An oily, aromatic patch bordered by polar and charged groups poses a chemical problem: a binder must cover the patch while suiting its rim. Here the site belongs to a PID domain-containing protein from Euteleosteomorpha, and the binder is a 69-residue helical minibinder.

Target sequence: MPENWTDTRETLLEGMVFQLKYLGVTLVEQPKGEELSAAAVKRIVATAKASGKKLQKVTLKVSPRGIILYDYASNQLIENISIYRISYCTADKMHDKVFAYIAQSQQNETLECHAYLCTKRKVAQAVTLTVAQAFRVAFEFWQAAKEGTHGHPG

Starting binder: SREEELRKEIEELAVEAAEKFVKAGLGEDPEAVREFMTFLRNLMNNPGLSLSEIIIILYFMISQLEKLQ

Computed backbone of the complex, before any changes:
Amino acid sequence: MPENWTDTRETLLEGMVFQLKYLGVTLVEQPKGEELSAAAVKRIVATAKASGKKLQKVTLKVSPRGIILYDYASNQLIENISIYRISYCTADKMHDKVFAYIAQSQQNETLECHAYLCTKRKVAQAVTLTVAQAFRVAFEFWQAAKEGTHGHPG
Amino acid sequence: SREEELRKEIEELAVEAAEKFVKAGLGEDPEAVREFMTFLRNLMNNPGLSLSEIIIILYFMISQLEKLQ
Repeated sequence: MPENWTDTRETLLEGMVFQLKYLGVTLVEQPKGEELSAAAVKRIVATAKASGKKLQKVTLKVSPRGIILYDYASNQLIENISIYRISYCTADKMHDKVFAYIAQSQQNETLECHAYLCTKRKVAQAVTLTVAQAFRVAFEFWQAAKEGTHGHPG
Repeated sequence: SREEELRKEIEELAVEAAEKFVKAGLGEDPEAVREFMTFLRNLMNNPGLSLSEIIIILYFMISQLEKLQ
């Protein structure tokens, strides 16, 4: 943990915010994998380029509860993706400004890869690390509640 | 049944998570191993989580352990 972890944790609990552009979504057959996600990102990018449409600007908020998406212009809620539905996240190696995650659909058990265009490679990496940190906080928060009853480390 | 299939998948994923934990070099500290196994047990028996949620959590955890290798 960083020396200033308490400040970082408090910021994450409130939600860390990123301004990204939504590239799209495609179905995937497995919940994780670098090759799987790279193939999905490639398909999403190709579809977005072929469409010629201007990409939707979104605000992506990351917290231990998951990812919340807002439309940037209207600030209206687009979607709330629970941390318990996200099975994988990555900064793509080929399209290195692309952040992607795999999540199980809330309506059924299909797996979807969602991809977002960041302004820079370091932003895609930062979003990826932030989702990993959010998972760790959600996990520690949940585990801490269990251990607090008796104070026994396992 | 669907429940039996999910429980079997959870058991397989827990084994994989333990293998990845060791492969990442974390298995050299006996206290770290004990904490990890306790975490897995508490996760798998958490009454507030569905079997599907447990599976998704395990996949994410395995992916993070893989990145430490």

All structures are computed, and each mutation's effect is inferred from the predicted interface rather than measured. Mutations are always in the binder, and each mutant is compared with the baseline, the best design so far. Initially, the binder's third helix lies against target residues Y84 to C89, with binder F60 reaching target V131, A132 and F135.

## Mutant 1

Problem: What would you expect from N to Q at position 42?

Solution: Expect much weaker binding, with no reliable pose predicted. N42, in the second helix, has no steady target contact, and glutamine merely extends its amide by one carbon. The contacts do not explain the loss. The starting design remains the baseline.

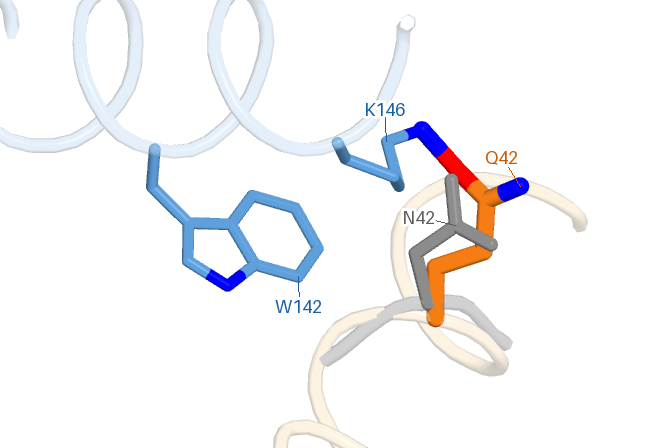
N to Q at position 42 with target W142 and K146, showing the old side chain in gray, the new in orange and target residues in blue. Dashes in these pictures mark polar contacts in a single prediction; the text follows the consensus of the predictions, so the two can differ.

## Mutant 2

Problem: What is the verdict on L to K at position 6 with I to M at position 56?

Solution: Favorable: predicted binding is far stronger. In the first helix, L6 has no steady contact, whereas K6 forms a salt bridge with target E109. In the third, M56 keeps target S87 and Q104 but trades Y84, R85 and I86 for A103 and L111. Complementary charge and methionine's flexible reach could each help, though neither is tested alone. Both enter the baseline.

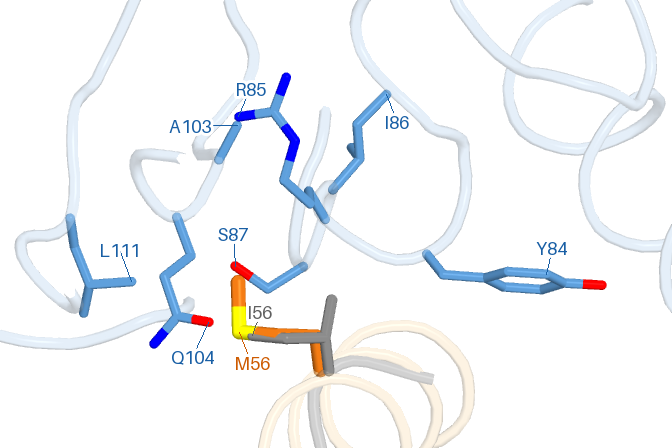
I to M at position 56 with target Y84 to S87, A103, Q104 and L111.

## Mutant 3

Problem: Does N to Q at position 42 with M to I at position 61 leave predicted binding unchanged?

Solution: No, it drops steeply, and the pose becomes uncertain. In this baseline, N42 rests on target W142 and M61 grazes target F135. Glutamine is the suspect, having already fared badly alone.

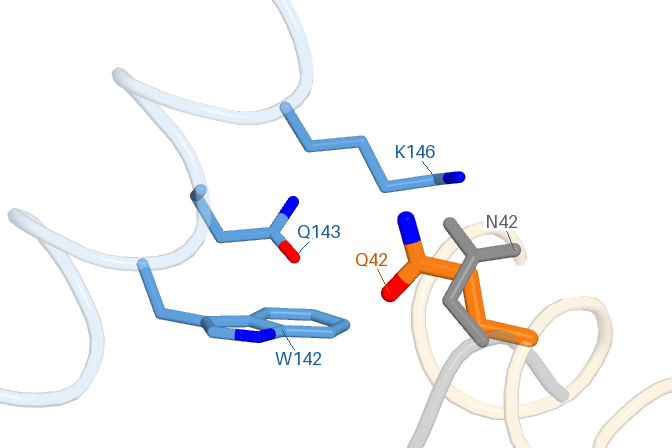
N to Q at position 42, overlaid on the baseline pose, with target W142, Q143 and K146.

## Mutant 4

Problem: Is E to D at position 28 with N to Q at position 42 predicted to out-bind the baseline?

Solution: No, it falls far short, without a trustworthy pose. Binder E28 sits in a loop with no steady contact, while N42 touches target W142. The recurring glutamine is the likelier cause, leaving aspartate's effect unknown.

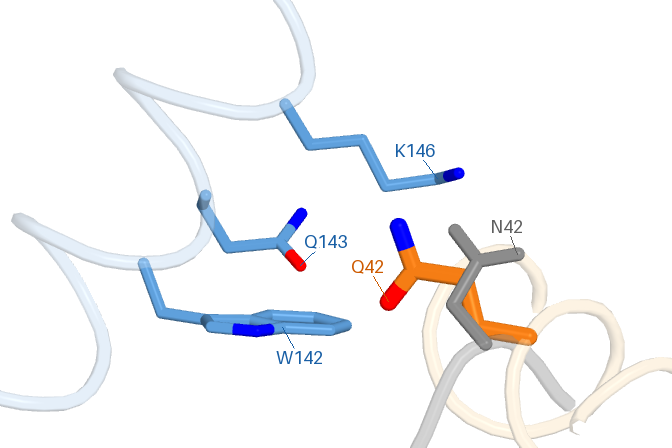
N to Q at position 42, overlaid on the baseline pose, with target W142, Q143 and K146.

## Mutant 5

Problem: Suppose your budget covers only predicted improvements. Does I to S at position 57 qualify?

Solution: It qualifies; predicted binding goes up. I57, in the third helix, contacts target Y84 and F135, while S57 contacts F135 and F139. Binder F39 gains target F135, binder L43 gains F139, and binder M56 exchanges A103 for R85. The smaller side chain may let the second helix settle against the aromatic patch. S57 joins the baseline.

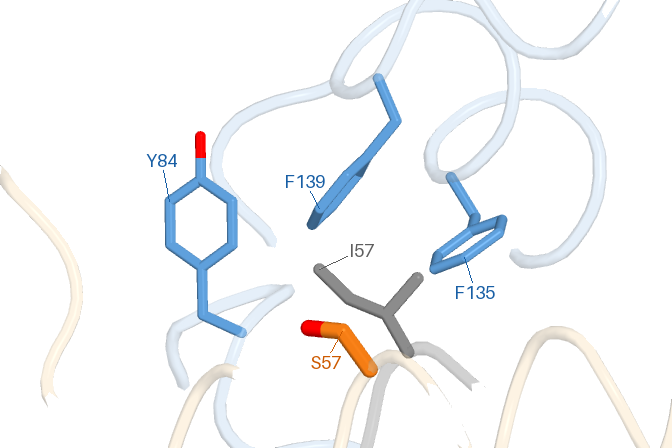
I to S at position 57 with target Y84, F135 and F139.

## Mutant 6

Problem: Does L to Y at position 49 with F to W at position 60 gain or lose predicted affinity?

Solution: It loses a great deal. The loop residue at 49 stays on target Y84 and adds a hydrogen bond to it. W60 keeps the neighbors of F60 but loses its backbone hydrogen bond with target S87. The larger ring may push the backbones apart, although tyrosine could share the blame.

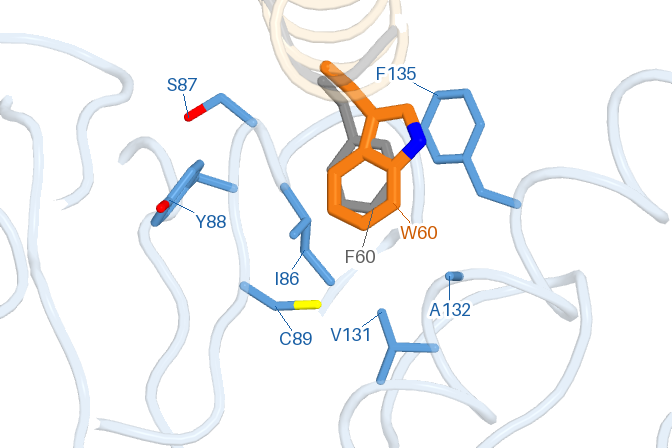
F to W at position 60 with target I86 to C89, V131, A132 and F135.

## Mutant 7

Problem: What would you expect from S to D at position 52?

Solution: Expect roughly unchanged binding in the prediction. S52, in the third helix, brushes target Q104 and E109. Aspartate sits more fully against Q104 but brings negative charge near E109, and these effects may cancel. The baseline keeps serine.

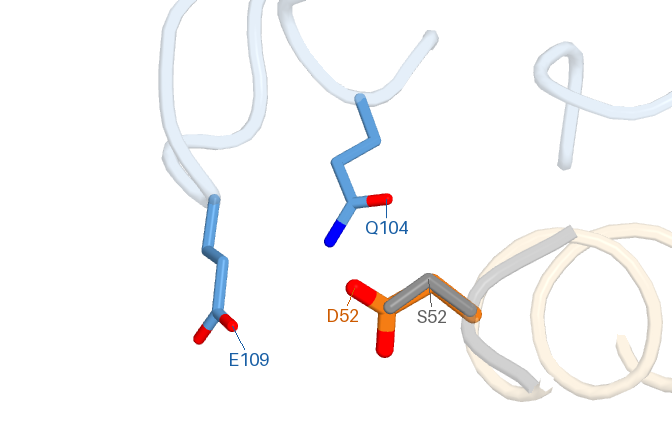
S to D at position 52 with target Q104 and E109.

## Mutant 8

Problem: What is the verdict on Y to W at position 59?

Solution: Indifferent: no real change is predicted. Both rings lie from the third helix against target P31 and K32, so this loop apparently gains little from extra ring area. Elsewhere, binder M56 picks up target A103 and binder F60 loses V131. Tyrosine stays.

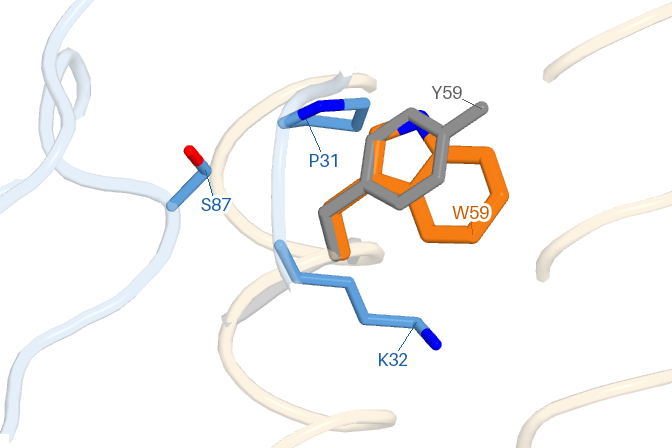
Y to W at position 59 with target P31, K32 and S87.

## Mutant 9

Problem: Does F to W at position 21 with S to V at position 52 leave predicted binding unchanged?

Solution: No, it goes down. Neither ring at 21, in the first helix, steadily touches the target. V52 skims target R85 and Q104, where serine skimmed Q104 and E109. Valine may suit this polar rim poorly, or tryptophan may disturb the binder's own packing; the contacts cannot decide.

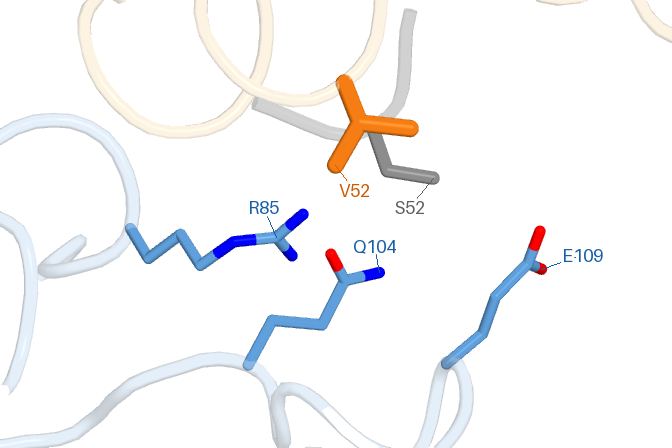
S to V at position 52 with target R85, Q104 and E109.

## Mutant 10

Problem: Is N to F at position 42 predicted to out-bind the baseline?

Solution: No, it ties and is not kept. N42 now only grazes target K146, whereas phenylalanine spreads across F139, W142, Q143 and K146, and binder T38 reaches Q143. More contact need not mean a better design. Since this large ring fits, bulk alone cannot explain glutamine's results.

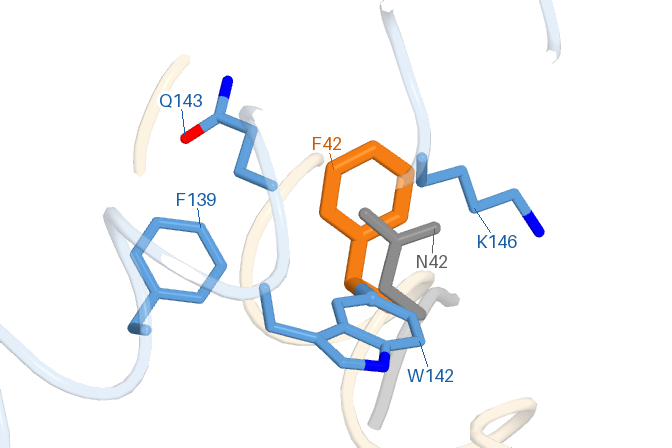
N to F at position 42 with target F139, W142, Q143 and K146.

## Mutant 11

Problem: Does F to L at position 21 with E to R at position 35 qualify as a predicted improvement?

Solution: It does not; predicted binding is flat. Position 21 still has no steady target contact. In the second helix, E35 lightly touches target Q143 and arginine loses that touch. The reversed charge presumably matters little without a partner.

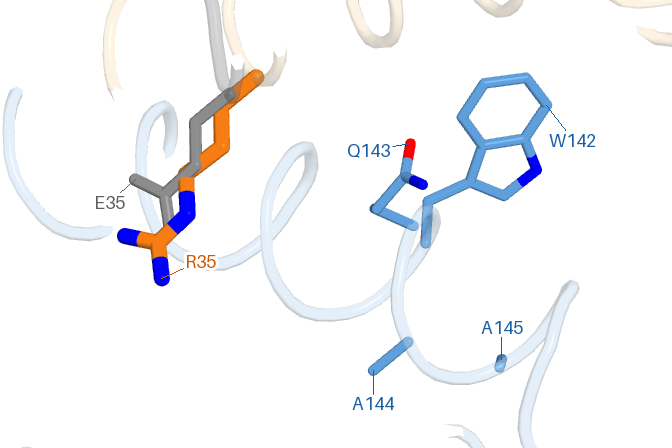
E to R at position 35 with target W142 to A145.

## Mutant 12

Problem: Does E to N at position 35 with Y to F at position 59 gain or lose predicted affinity?

Solution: Neither. N35 gives up the faint contact with target Q143, and F59 keeps tyrosine's place on target P31 and K32. The ring seems sufficient without its hydroxyl.

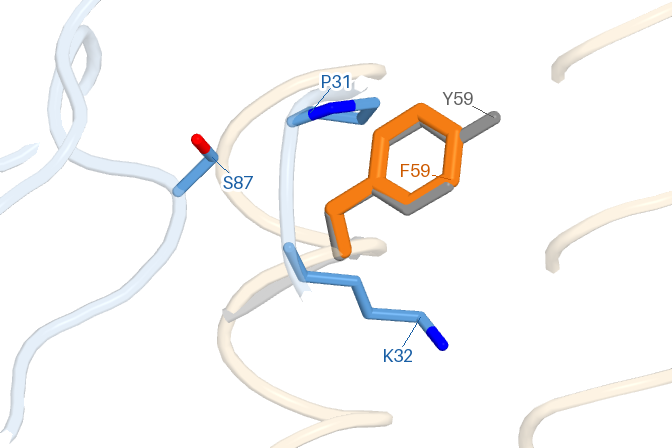
Y to F at position 59 with target P31, K32 and S87.

## Mutant 13

Problem: What would you expect from E to R at position 16 with F to E at position 39?

Solution: Expect about the same modelled binding. E16, in the first helix, just reaches target K32, and arginine puts a like charge beside it. In the second helix, F39 contacts target F135 and F139, whereas E39 contacts E140 and F141. Both changes look chemically unhelpful, and the contacts do not explain the tolerance.

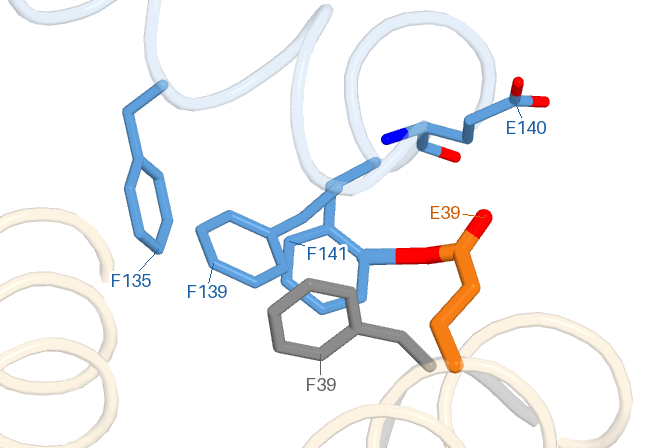
F to E at position 39 with target F135, F139, E140 and F141.

## Mutant 14

Problem: What is the verdict on Y to H at position 59?

Solution: Indifferent: predicted binding holds level. Histidine preserves the contacts with target P31 and K32 and adds a hydrogen bond to K32, while binder E66 loses its salt bridge to that lysine. One polar partner may simply replace another.

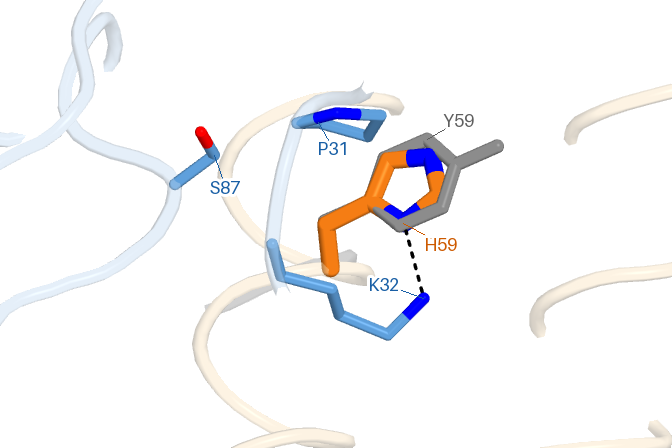
Y to H at position 59 with target P31, K32 and S87.

## Mutant 15

Problem: Does S to E at position 57 with L to E at position 65 leave predicted binding unchanged?

Solution: No, it falls sharply, and no dependable pose emerges. S57 faces target F135 and F139, where burying a carboxylate would probably be costly. L65, farther along the third helix, has no steady target contact, but replacing it could unsettle the binder's fold. Either mutation may be responsible.

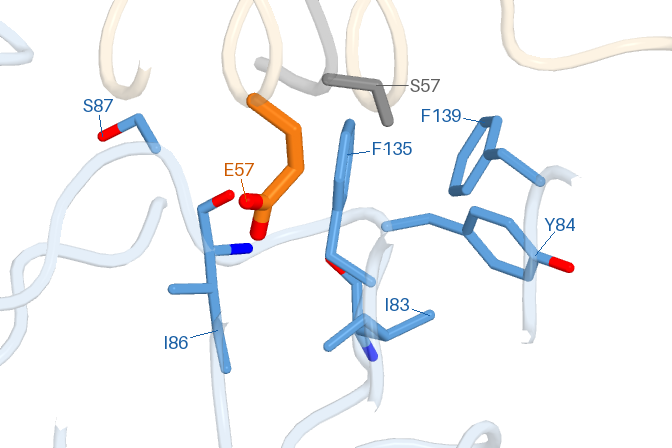
S to E at position 57, overlaid on the baseline pose, with target Y84, F135 and F139.

## Mutant 16

Problem: Is E to D at position 16 predicted to out-bind the baseline?

Solution: No, it ties. The shorter acid loses glutamate's marginal contact with target K32, suggesting that this contact contributes little.

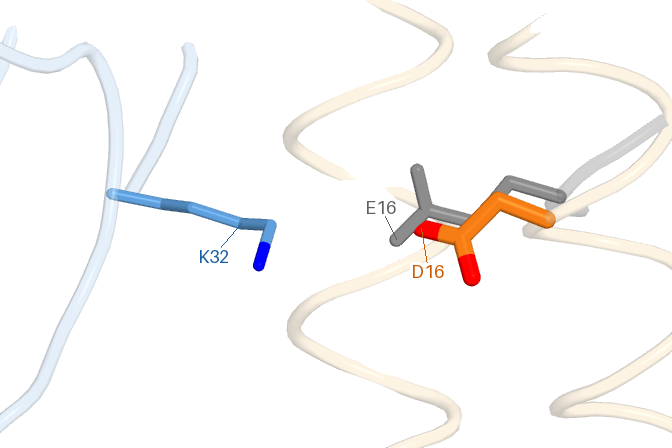
E to D at position 16 with target K32.

## Mutant 17

Problem: Does M to I at position 61 qualify as a predicted improvement?

Solution: It does not; predicted binding is flat. Both hydrophobic side chains lean from the third helix onto target F135, though binder F39 loses that contact. This tolerance, albeit on a newer baseline, points further toward glutamine as the trouble in mutant 3.

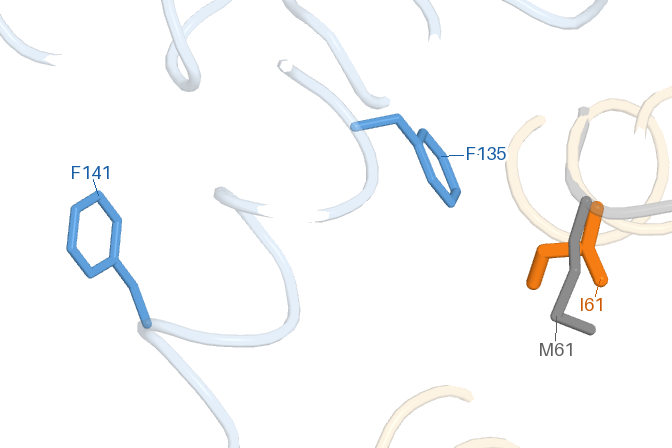
M to I at position 61 with target F135 and F141.

## Mutant 18

Problem: Does L to M at position 49 gain or lose predicted affinity?

Solution: Neither. Methionine retains leucine's contact with target Y84 and extends to F139. Either nonpolar side chain seems adequate in this loop, and leucine stays.

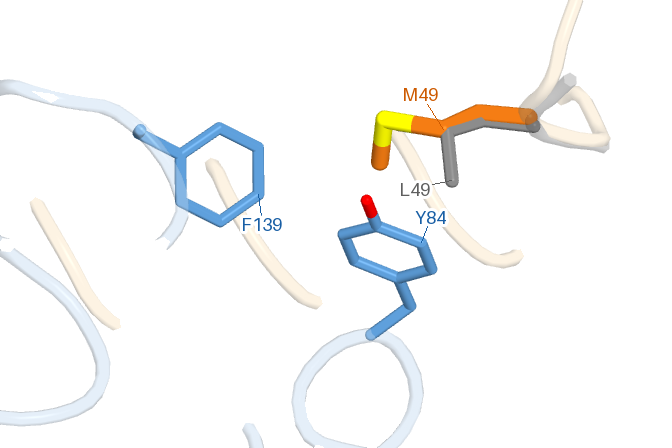
L to M at position 49 with target Y84 and F139.

## Mutant 19

Problem: What would you expect from K to H at position 6 with M to W at position 61?

Solution: Expect little change in computed binding. H6 loses the salt bridge with target E109, while W61 stays on target F135 as methionine did. Unless tryptophan compensates, the bridge is dispensable, hinting that M56 mattered more in mutant 2.

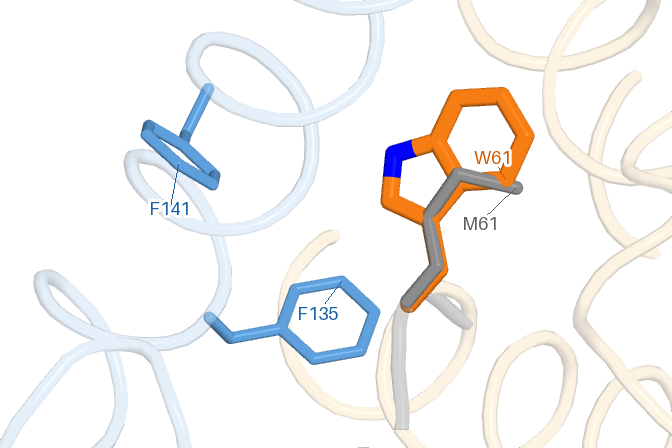
M to W at position 61 with target F135 and F141.

## What the target wants

The best design is mutant 5, carrying K6, M56 and S57. Its interface is confidently predicted, and its computed binding is far better than the starting design's.

Final binder: SREEEKRKEIEELAVEAAEKFVKAGLGEDPEAVREFMTFLRNLMNNPGLSLSEIIMSLYFMISQLEKLQ

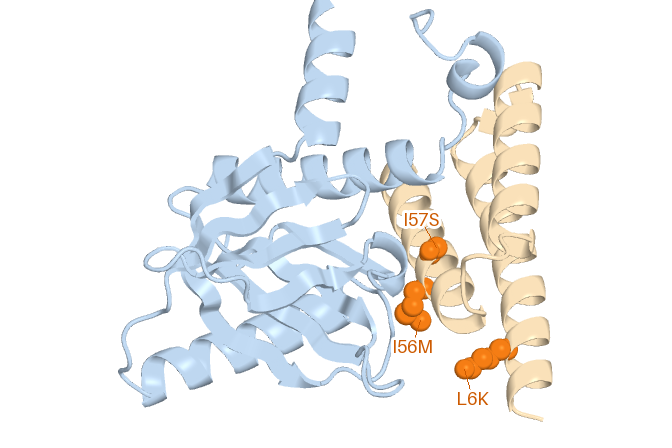
The final complex, with the target pale blue, the binder pale orange and the changed side chains as orange spheres.

The predictions favor an interface carried by the binder's third helix. They support phenylalanine at 60, nestled among target I86 to C89, V131, A132 and F135 with its backbone bonded to S87. They favor flexible methionine at 56, reaching target L111, and small serine at 57, facing target F135 and F139.

Around this center, several rings serve at 59, and hydrophobic residues suit 49 and 61. Binder R2 and K6 pair with target E109, and binder E66 with target K32, though the K6 and E66 bridges appear replaceable.

The predictions argue most clearly against glutamine at 42. They also discourage three pairs whose members remain unseparated: W60 with Y49, E57 with E65, and V52 with W21.